# A nanobody against a bacterial HTH MarR-type domain-containing protein

The target, an HTH MarR-type domain-containing protein: MAKRKKEIQVGVRNEKDIRREVIAAWKAAERGESPKRPVERIYFTDVATLLKTLTNRRYDLLHSLRHKGPMSARALSQLLERDYKNVHTDVKALLQIGLIETDKDGRFYVPWDRISTEIELAA

The starting nanobody, numbered sequentially along its chain: EVQLVESGGGLVQTGGSLRLSCTASGSNPFLNSMGWYRQVPGTQYELVAGIFVLDLTYYEDSVKGRFTISRDNAKNTLYLQMNSLKPEDTGMYYCAGRRVGEKGLSWGQGTQVTVSS

Co-folded model of the target and the binder:
Amino acid sequence: MAKRKKEIQVGVRNEKDIRREVIAAWKAAERGESPKRPVERIYFTDVATLLKTLTNRRYDLLHSLRHKGPMSARALSQLLERDYKNVHTDVKALLQIGLIETDKDGRFYVPWDRISTEIELAA
Amino acid sequence: EVQLVESGGGLVQTGGSLRLSCTASGSNPFLNSMGWYRQVPGTQYELVAGIFVLDLTYYEDSVKGRFTISRDNAKNTLYLQMNSLKPEDTGMYYCAGRRVGEKGLSWGQGTQVTVSS
Repeated sequence: MAKRKKEIQVGVRNEKDIRREVIAAWKAAERGESPKRPVERIYFTDVATLLKTLTNRRYDLLHSLRHKGPMSARALSQLLERDYKNVHTDVKALLQIGLIETDKDGRFYVPWDRISTEIELAA
Repeated sequence: EVQLVESGGGLVQTGGSLRLSCTASGSNPFLNSMGWYRQVPGTQYELVAGIFVLDLTYYEDSVKGRFTISRDNAKNTLYLQMNSLKPEDTGMYYCAGRRVGEKGLSWGQGTQVTVSS
């Protein structure tokens, strides 16, 4: 019995393909389906927006949060030795795109075993 | 856990406007993606408009240019601005949403929109 790895793919796709993927995922959820693929997808329309959203600092935050486990934004700012206001901004941005979640106690955590990336340079 | 409550429906004349609201509440009210469905009498549910991760929007062809979806994350509220309403827009409008990774949609109870001639 193989455990299912929870994966999210972050990348760049043209707008038509993004719309198709998003509508398909929404329709599956509408039917209550648990698709066999373990991959959620979040796509940006261009690489500049992706890099502006997923900065080095936000990647470091994700890595630390996944490695250390659930914590508050205050605890995370102390761990990262960064200003709380900036960490809170980063946490909110990552929550909004689905890379982190909040548990019932208000702590942030990374639910993904793998984050894969795909950037199309010829877009 | 999240509950969705719609408001703003009502009776309006052809050519008029309405603004629907849907407020999310509960222990974890943030939803990554949200949308508006409608059930026009004699038809099935159809996704009218959606606002998805990274503010990607979707509009059904019959409402493009007339309806605008938006959200206010600070208020956990989804909006649908409906302009140039037609009798064909009459129906029950439902708010729906999900978090990334969730299997199903969370649904509101609906708000009636009636467009008179």

All structures and binding effects were computed with a model rather than measured.

## CDR2 and CDR3 along the Trp26 helix

Tyr58Asn/Lys103Arg was predicted to bind better than the starting nanobody. In CDR2, Asn58 kept the tyrosine's packing against target Ile23 and added a hydrogen bond to Arg19. In CDR3, Arg103 settled against target Ser34, in a loop the lysine had only grazed. Either could have helped, and both were carried forward in what became the current lead.

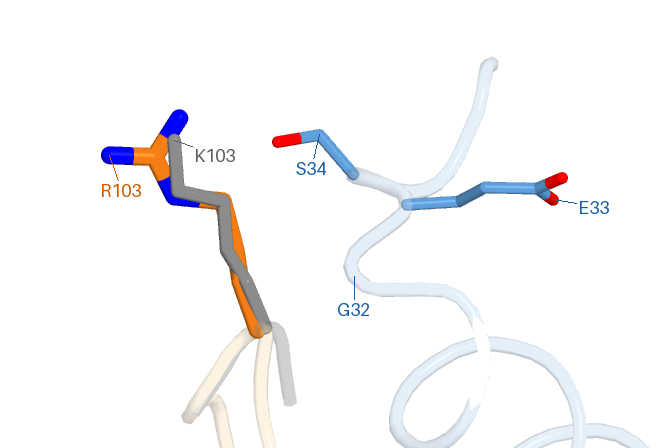
Lys103Arg beside target Gly32, Glu33 and Ser34, with the old side chain gray, the new one orange and target residues blue. Each close-up shows one of several predicted models, with close polar atoms joined by dashes; the text follows the consensus of the predictions, so the two can differ.

Thr57Ile/Asn58His ranked level with the current lead and was not kept. Ile57 retained the hydrogen bond to target Arg19, which used the binder's backbone. His58 still lay against target Ile23 but gave up its own bond to Arg19, and framework Leu47 left target Trp26, with no apparent net cost.

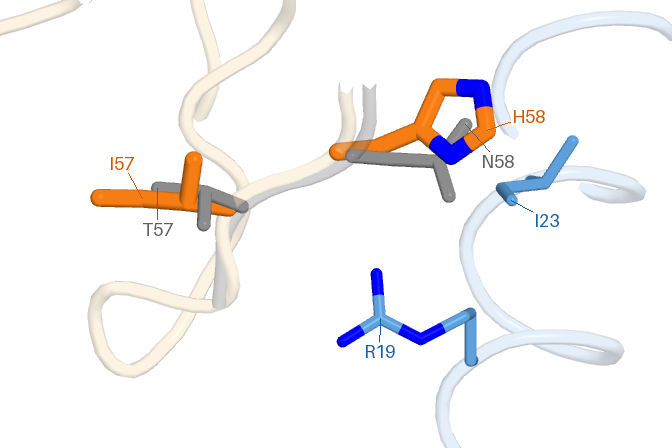
Thr57Ile and Asn58His with target Arg19 and Ile23.

Ser33Asn/Glu102Arg also left predicted binding about unchanged. In CDR1, Asn33 sat against target Trp26 as the serine had. Reversing the charge at CDR3 position 102 turned a faint contact with target Ala29 into a salt bridge with Glu101. Neither that nor extra CDR2 packing earned the pair a place.

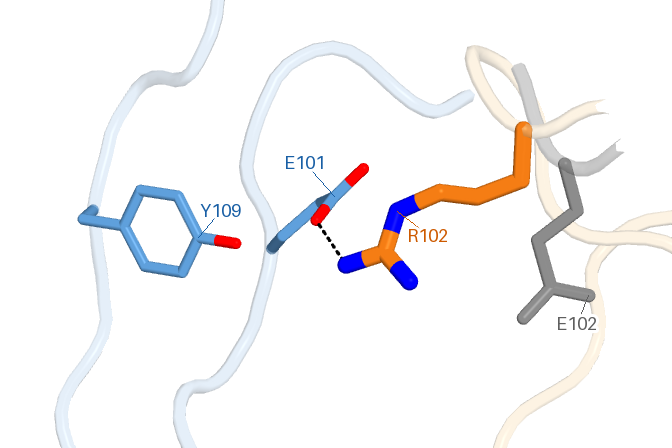
Glu102Arg with target Glu101 and Tyr109.

Phe52Ile/Leu56Phe was predicted to weaken binding sharply. Phe52 had spanned target Val22 and Trp26, whereas isoleucine reached only Val22. Phe56 abandoned the leucine's patch on target Ile18, Arg19 and Val22 for Glu15. Binder Val53 and Ala96 lost packing too, suggesting that CDR2's nonpolar face depended on shape as well as hydrophobicity.

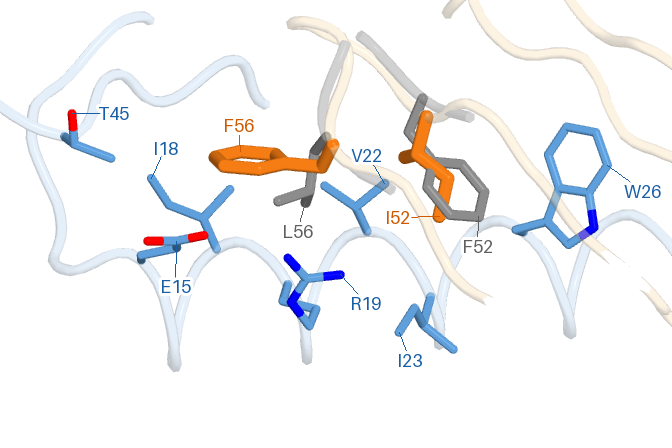
Phe52Ile and Leu56Phe among target Glu15, Ile18, Arg19, Val22 and Trp26.

## The contacts at Glu40, Leu95 and Gln96

Phe30Gly/Gly101Asp/Arg103Lys ranked far lower, and the model could no longer place the nanobody reliably. The substitutions removed the ring that had rested on target Leu95 and Gln96 and undid the arginine at Ser34. They also put an acid where binder Gly101 had made a backbone hydrogen bond to target Glu40, so charge repulsion may have contributed.

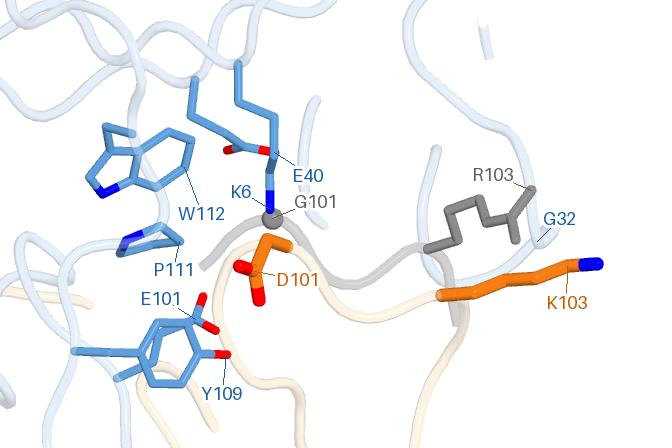
Gly101Asp and Arg103Lys, laid onto the earlier design's pose, near target Gly32, Glu40 and Trp112.

Asn32Val/Gly101Lys/Leu105Glu was expected to be a much weaker binder, again without a dependable pose. Valine could not reproduce Asn32's hydrogen bonds to the backbone of target Leu95 and Gln96. Glutamate brought charge to where Leu105 had packed on target Trp26, Ala29 and Glu30. Lys101, though opposite in charge to target Glu40, did not rescue the combination.

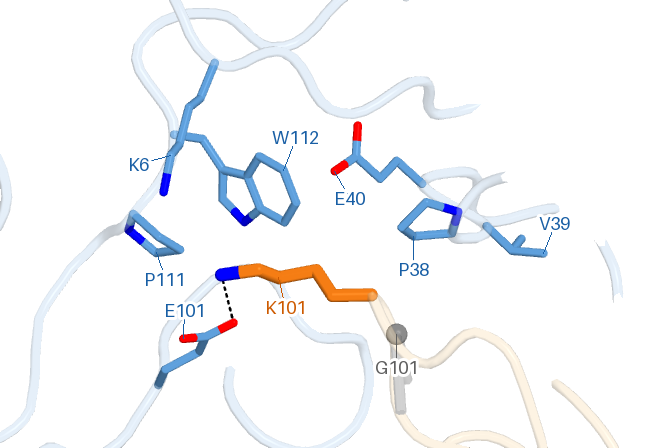
Gly101Lys near target Lys6, Glu40 and Trp112.

Phe30Asn/Ser33Lys was predicted to bind worse. Asn30 hydrogen-bonded to the backbone of target Leu95 but lost the ring's packing on Gln96. Lys33 stayed on target Trp26 and formed a salt bridge with Glu40, while binder Ala96 slipped off Trp26. The added polar contacts apparently did not repay the lost packing.

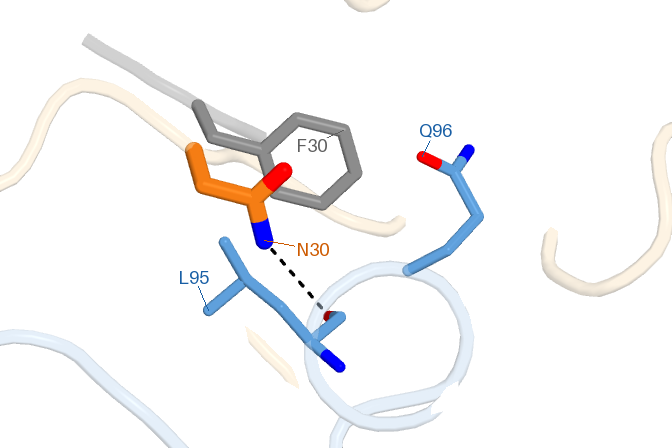
Phe30Asn with target Leu95 and Gln96.

## Small residues and the surface around Trp26

Ser27Arg/Asn58Ser/Gly97Tyr was predicted to diminish binding greatly, leaving the pose uncertain. Ser27 had lightly touched target Lys104, where arginine would bring like charges together, and the shorter Ser58 may not have reached target Arg19. Gly97 had just brushed target Trp26, possibly with no room for a ring.

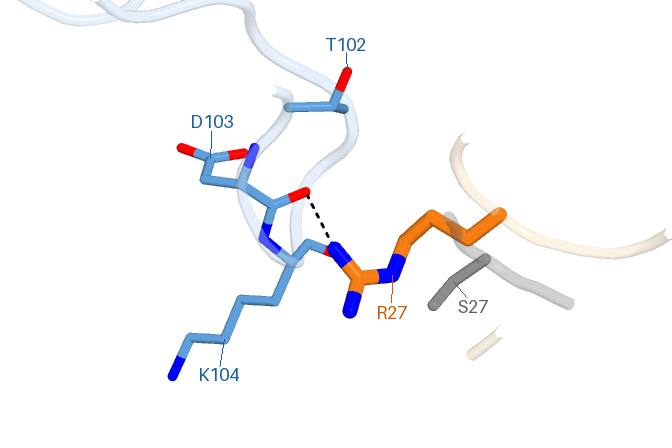
Ser27Arg near target Thr102, Asp103 and Lys104.

Met34Ile/Phe52Met/Gly101Leu ranked far lower as well, with no settled binding mode. Met34 had been at the fringe of target Trp26, while Phe52 had packed directly on it. Binder position 101 had now carried acidic, basic and nonpolar side chains in poorly ranked variants. That hinted at a need for glycine beside target Glu40, although other substitutions were always present.

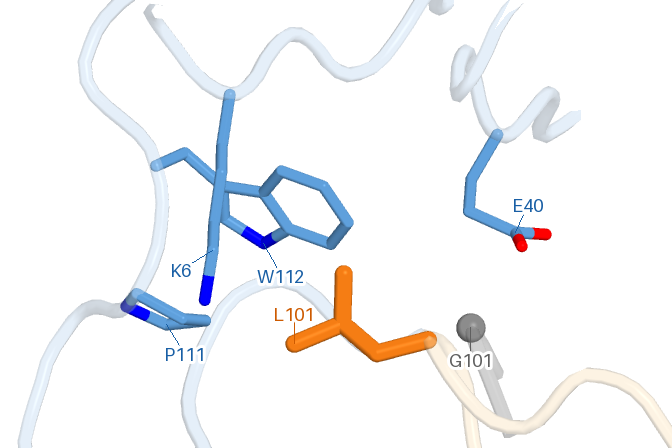
Gly101Leu near target Glu40, Pro111 and Trp112.

Gly35Phe/Asn58Lys was expected to be a far weaker binder and could not be positioned with confidence. Gly35 had been another marginal neighbor of target Trp26, so a ring there may have obstructed the tryptophan. Lys58 replaced a hydrogen-bonding partner of target Arg19 with a potentially repulsive charge.

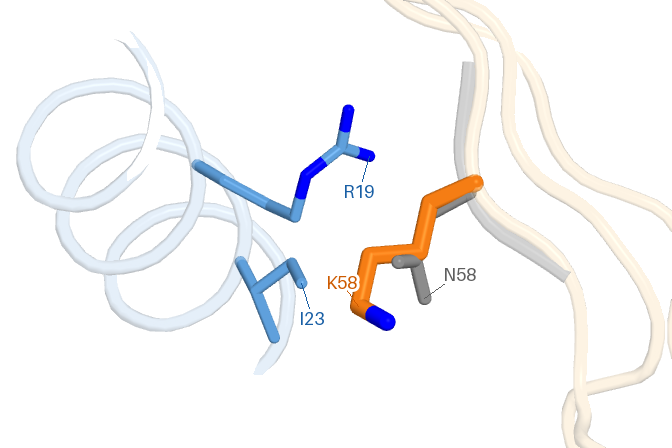
Asn58Lys, laid onto the earlier design's pose, with target Arg19 and Ile23.

Asn32Val/Leu54Pro/Val100Thr was predicted to bind much worse. Val32 lost the hydrogen bonds to target Leu95 and Gln96 and merely skimmed that region. Pro54 kept target Phe44 but traded Ile97 for Tyr43, and Thr100 kept target Glu40 and Trp112 but lost Gly98. All three loops had thus loosened their hold on one stretch of the target.

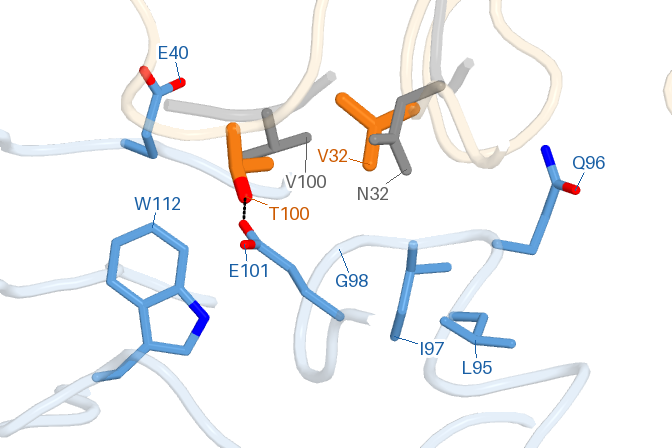
Asn32Val and Val100Thr near target Glu40, Leu95 to Gly98, and Trp112.

Ser33Ala/Gly35Ala/Gly97Asp ranked far lower and yielded no trustworthy pose. All three positions had bordered target Trp26. Even modest side chains in place of the glycines may have crowded it, and aspartate would be costly to bury beside an aromatic ring.

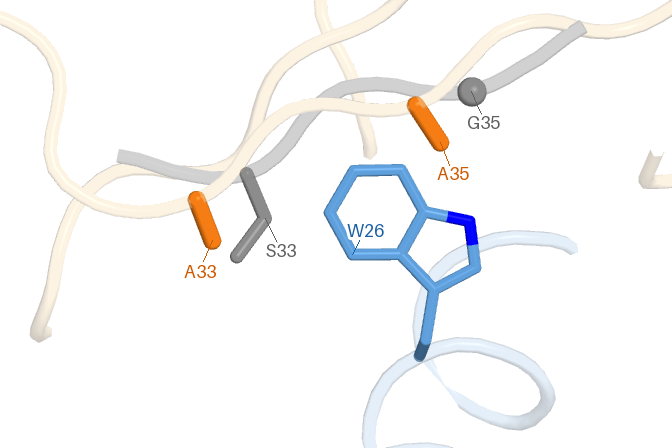
Ser33Ala and Gly35Ala around target Trp26.

## CDR1 and the Leu95 to Lys104 stretch

Asn32Asp/Arg103Tyr was predicted to weaken binding. Asp32 lost the hydrogen bonds to the backbone of target Leu95 and Gln96, plausibly because a carboxylate, unlike an amide, cannot donate to carbonyl oxygens. Tyr103 still packed on target Ser34, but binder Asn58 lost its bond to Arg19 and Val53 left Ile42.

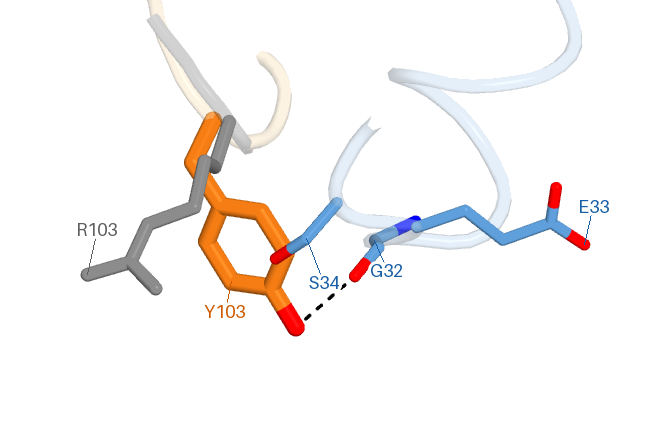
Arg103Tyr beside target Gly32, Glu33 and Ser34.

Ser33Asn/Thr57Ile was predicted to boost binding and became the current lead. Asn33 remained on target Trp26, and Ile57 kept the backbone bond to Arg19. The gains lay elsewhere, with binder Phe52 reaching target Ile23 and Val100 reaching Ile42. Each substitution had appeared earlier in a neutral pair, and their own contacts did not explain the improvement.

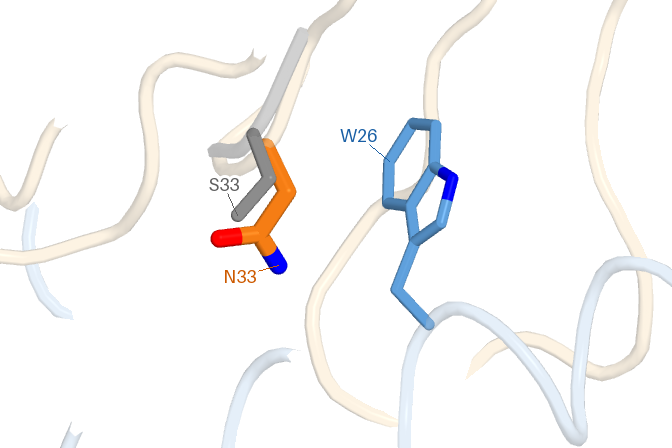
Ser33Asn against target Trp26.

Arg99Lys/Glu102Arg ranked about the same as the current lead and was set aside. Neither CDR3 position had been in steady contact with the target. Lys99 now grazed target Glu101 and Arg102 again formed a salt bridge with it, perhaps one too exposed to solvent to count for much.

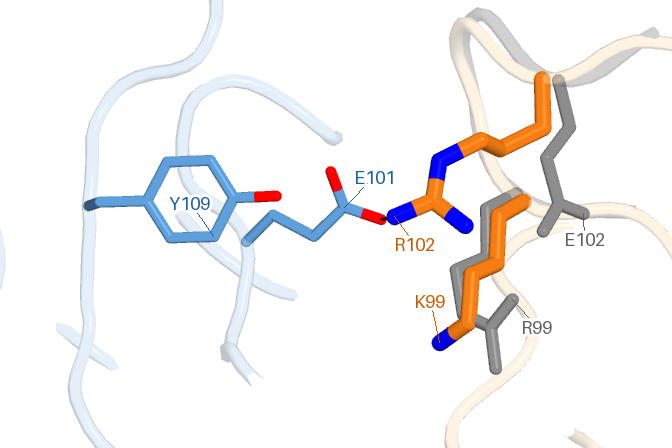
Arg99Lys and Glu102Arg with target Glu101 and Tyr109.

Asn28Ser/Asn32Gln/Leu56Met was expected to be a stronger binder and took over as the current lead. Ser28 kept a hydrogen bond to the backbone of target Thr102, adding bonds to its side chain and to the backbone of Asp103. The longer amide of Gln32 gave up target Gln96 but held the Leu95 backbone, packed on Gly98 and hydrogen-bonded to Glu101. Met56 stayed on target Arg19 and Val22 while leaving Ile18. The richer CDR1 network was a plausible cause, though no substitution was isolated.

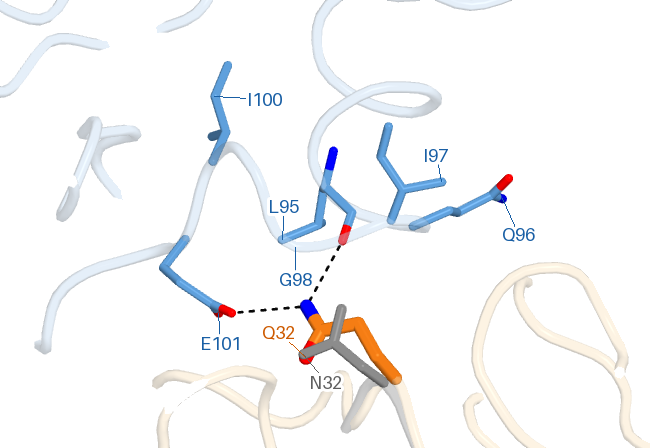
Asn32Gln with target Leu95 to Gly98, Ile100 and Glu101.

## Packing at Trp26, Ile42 and Ile97

Val53Ile/Leu105Val was predicted to bind far worse, conservative as both substitutions were. Ile53 kept target Ile42 but lost Ile97, while Val105 touched the same target residues as leucine had: Trp26, Ala29 and Glu30. One lost contact hardly explained so large a drop.

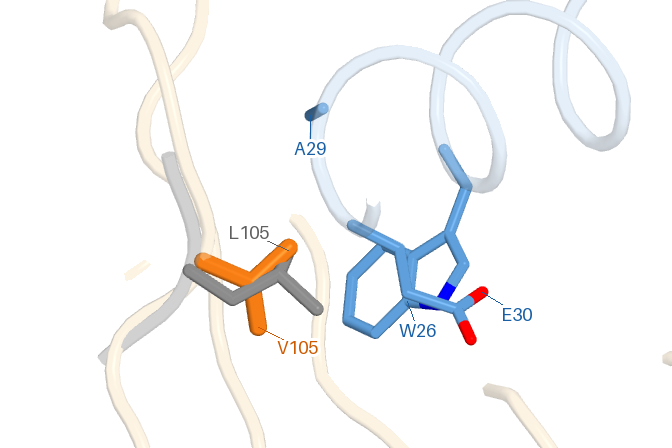
Leu105Val against target Trp26, Ala29 and Glu30.

Gly97Val/Leu105Arg ranked far lower. Val97 remained only marginally in touch with target Trp26, and Arg105 lost the packing on Glu30 without forming a salt bridge to it. Binder Ser28 lost its hydrogen bonds to target Thr102 and Asp103, suggesting that the nanobody had shifted. A new salt bridge from binder Arg99 to target Glu101 did not compensate.

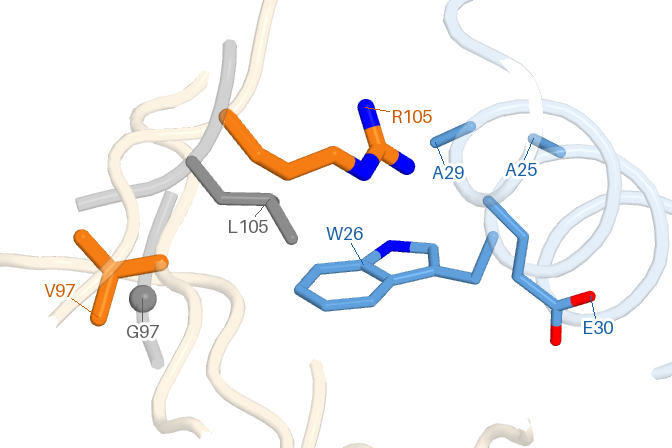
Gly97Val and Leu105Arg near target Trp26, Ala29 and Glu30.

Val53Arg/Gly97Gln was predicted to diminish binding severely. Arg53 retained target Ile42 and Ile97 and even hydrogen-bonded to the backbone of Arg41, while Gln97 gained no real grip on target Trp26. Binder Ser28 again lost its bonds to the target backbone, and Phe30 left Gln96. Every variant replacing Gly97 had ranked far lower, consistent with a need for glycine, though it was never changed alone.

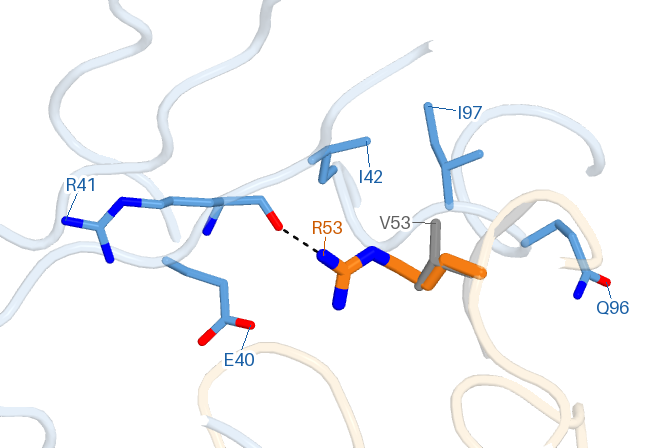
Val53Arg near target Arg41, Ile42 and Ile97.

## The assembled interface

The best design was the lead that emerged from Asn28Ser/Asn32Gln/Leu56Met, which also carried Tyr58Asn/Lys103Arg and Ser33Asn/Thr57Ile. It was predicted to bind far better than the starting nanobody, with a confidently modelled interface.

Its sequence: EVQLVESGGGLVQTGGSLRLSCTASGSSPFLQNMGWYRQVPGTQYELVAGIFVLDMINYEDSVKGRFTISRDNAKNTLYLQMNSLKPEDTGMYYCAGRRVGERGLSWGQGTQVTVSS

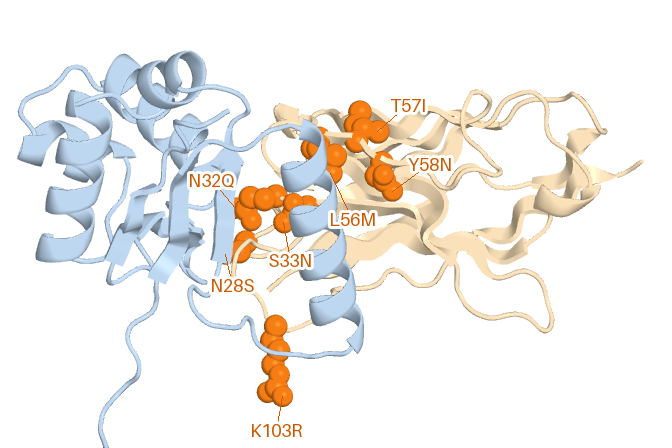
The whole final complex, with the target pale blue, the binder pale orange and side chains that differ from the start as orange spheres.

The predictions favored enclosing target Trp26 with binder Asn33, Tyr37, Leu47, Phe52, Ala96, Arg98 and Leu105, with glycines left at 35 and 97. Framework Tyr37 also hydrogen-bonded to target Trp26 and Glu30. Elsewhere they favored well-fitted nonpolar side chains: Phe30 on target Leu95 and Gln96, Val53 and Leu54 across Ile42, Phe44 and Ile97, methionine or leucine at 56 on Val22, and Val100 against Trp112.

At the edges, the preferred residues were mostly neutral hydrogen-bonding ones: Ser28 for target Thr102 and Asp103, an amide at 32 for the Leu95 backbone, and Asn58 for Arg19. Target Glu40 was held by binder Arg98 and the backbone of Gly101, while binder Arg103 met the loop at Gly32 and Ser34.

The predictions argued against giving side chains to the three glycines, replacing Phe30 or Phe52, reshaping Val53 or Leu105, and removing the amide at 32. Added salt bridges brought no evident gain. Because substitutions always came in groups, these preferences were inferred from combinations.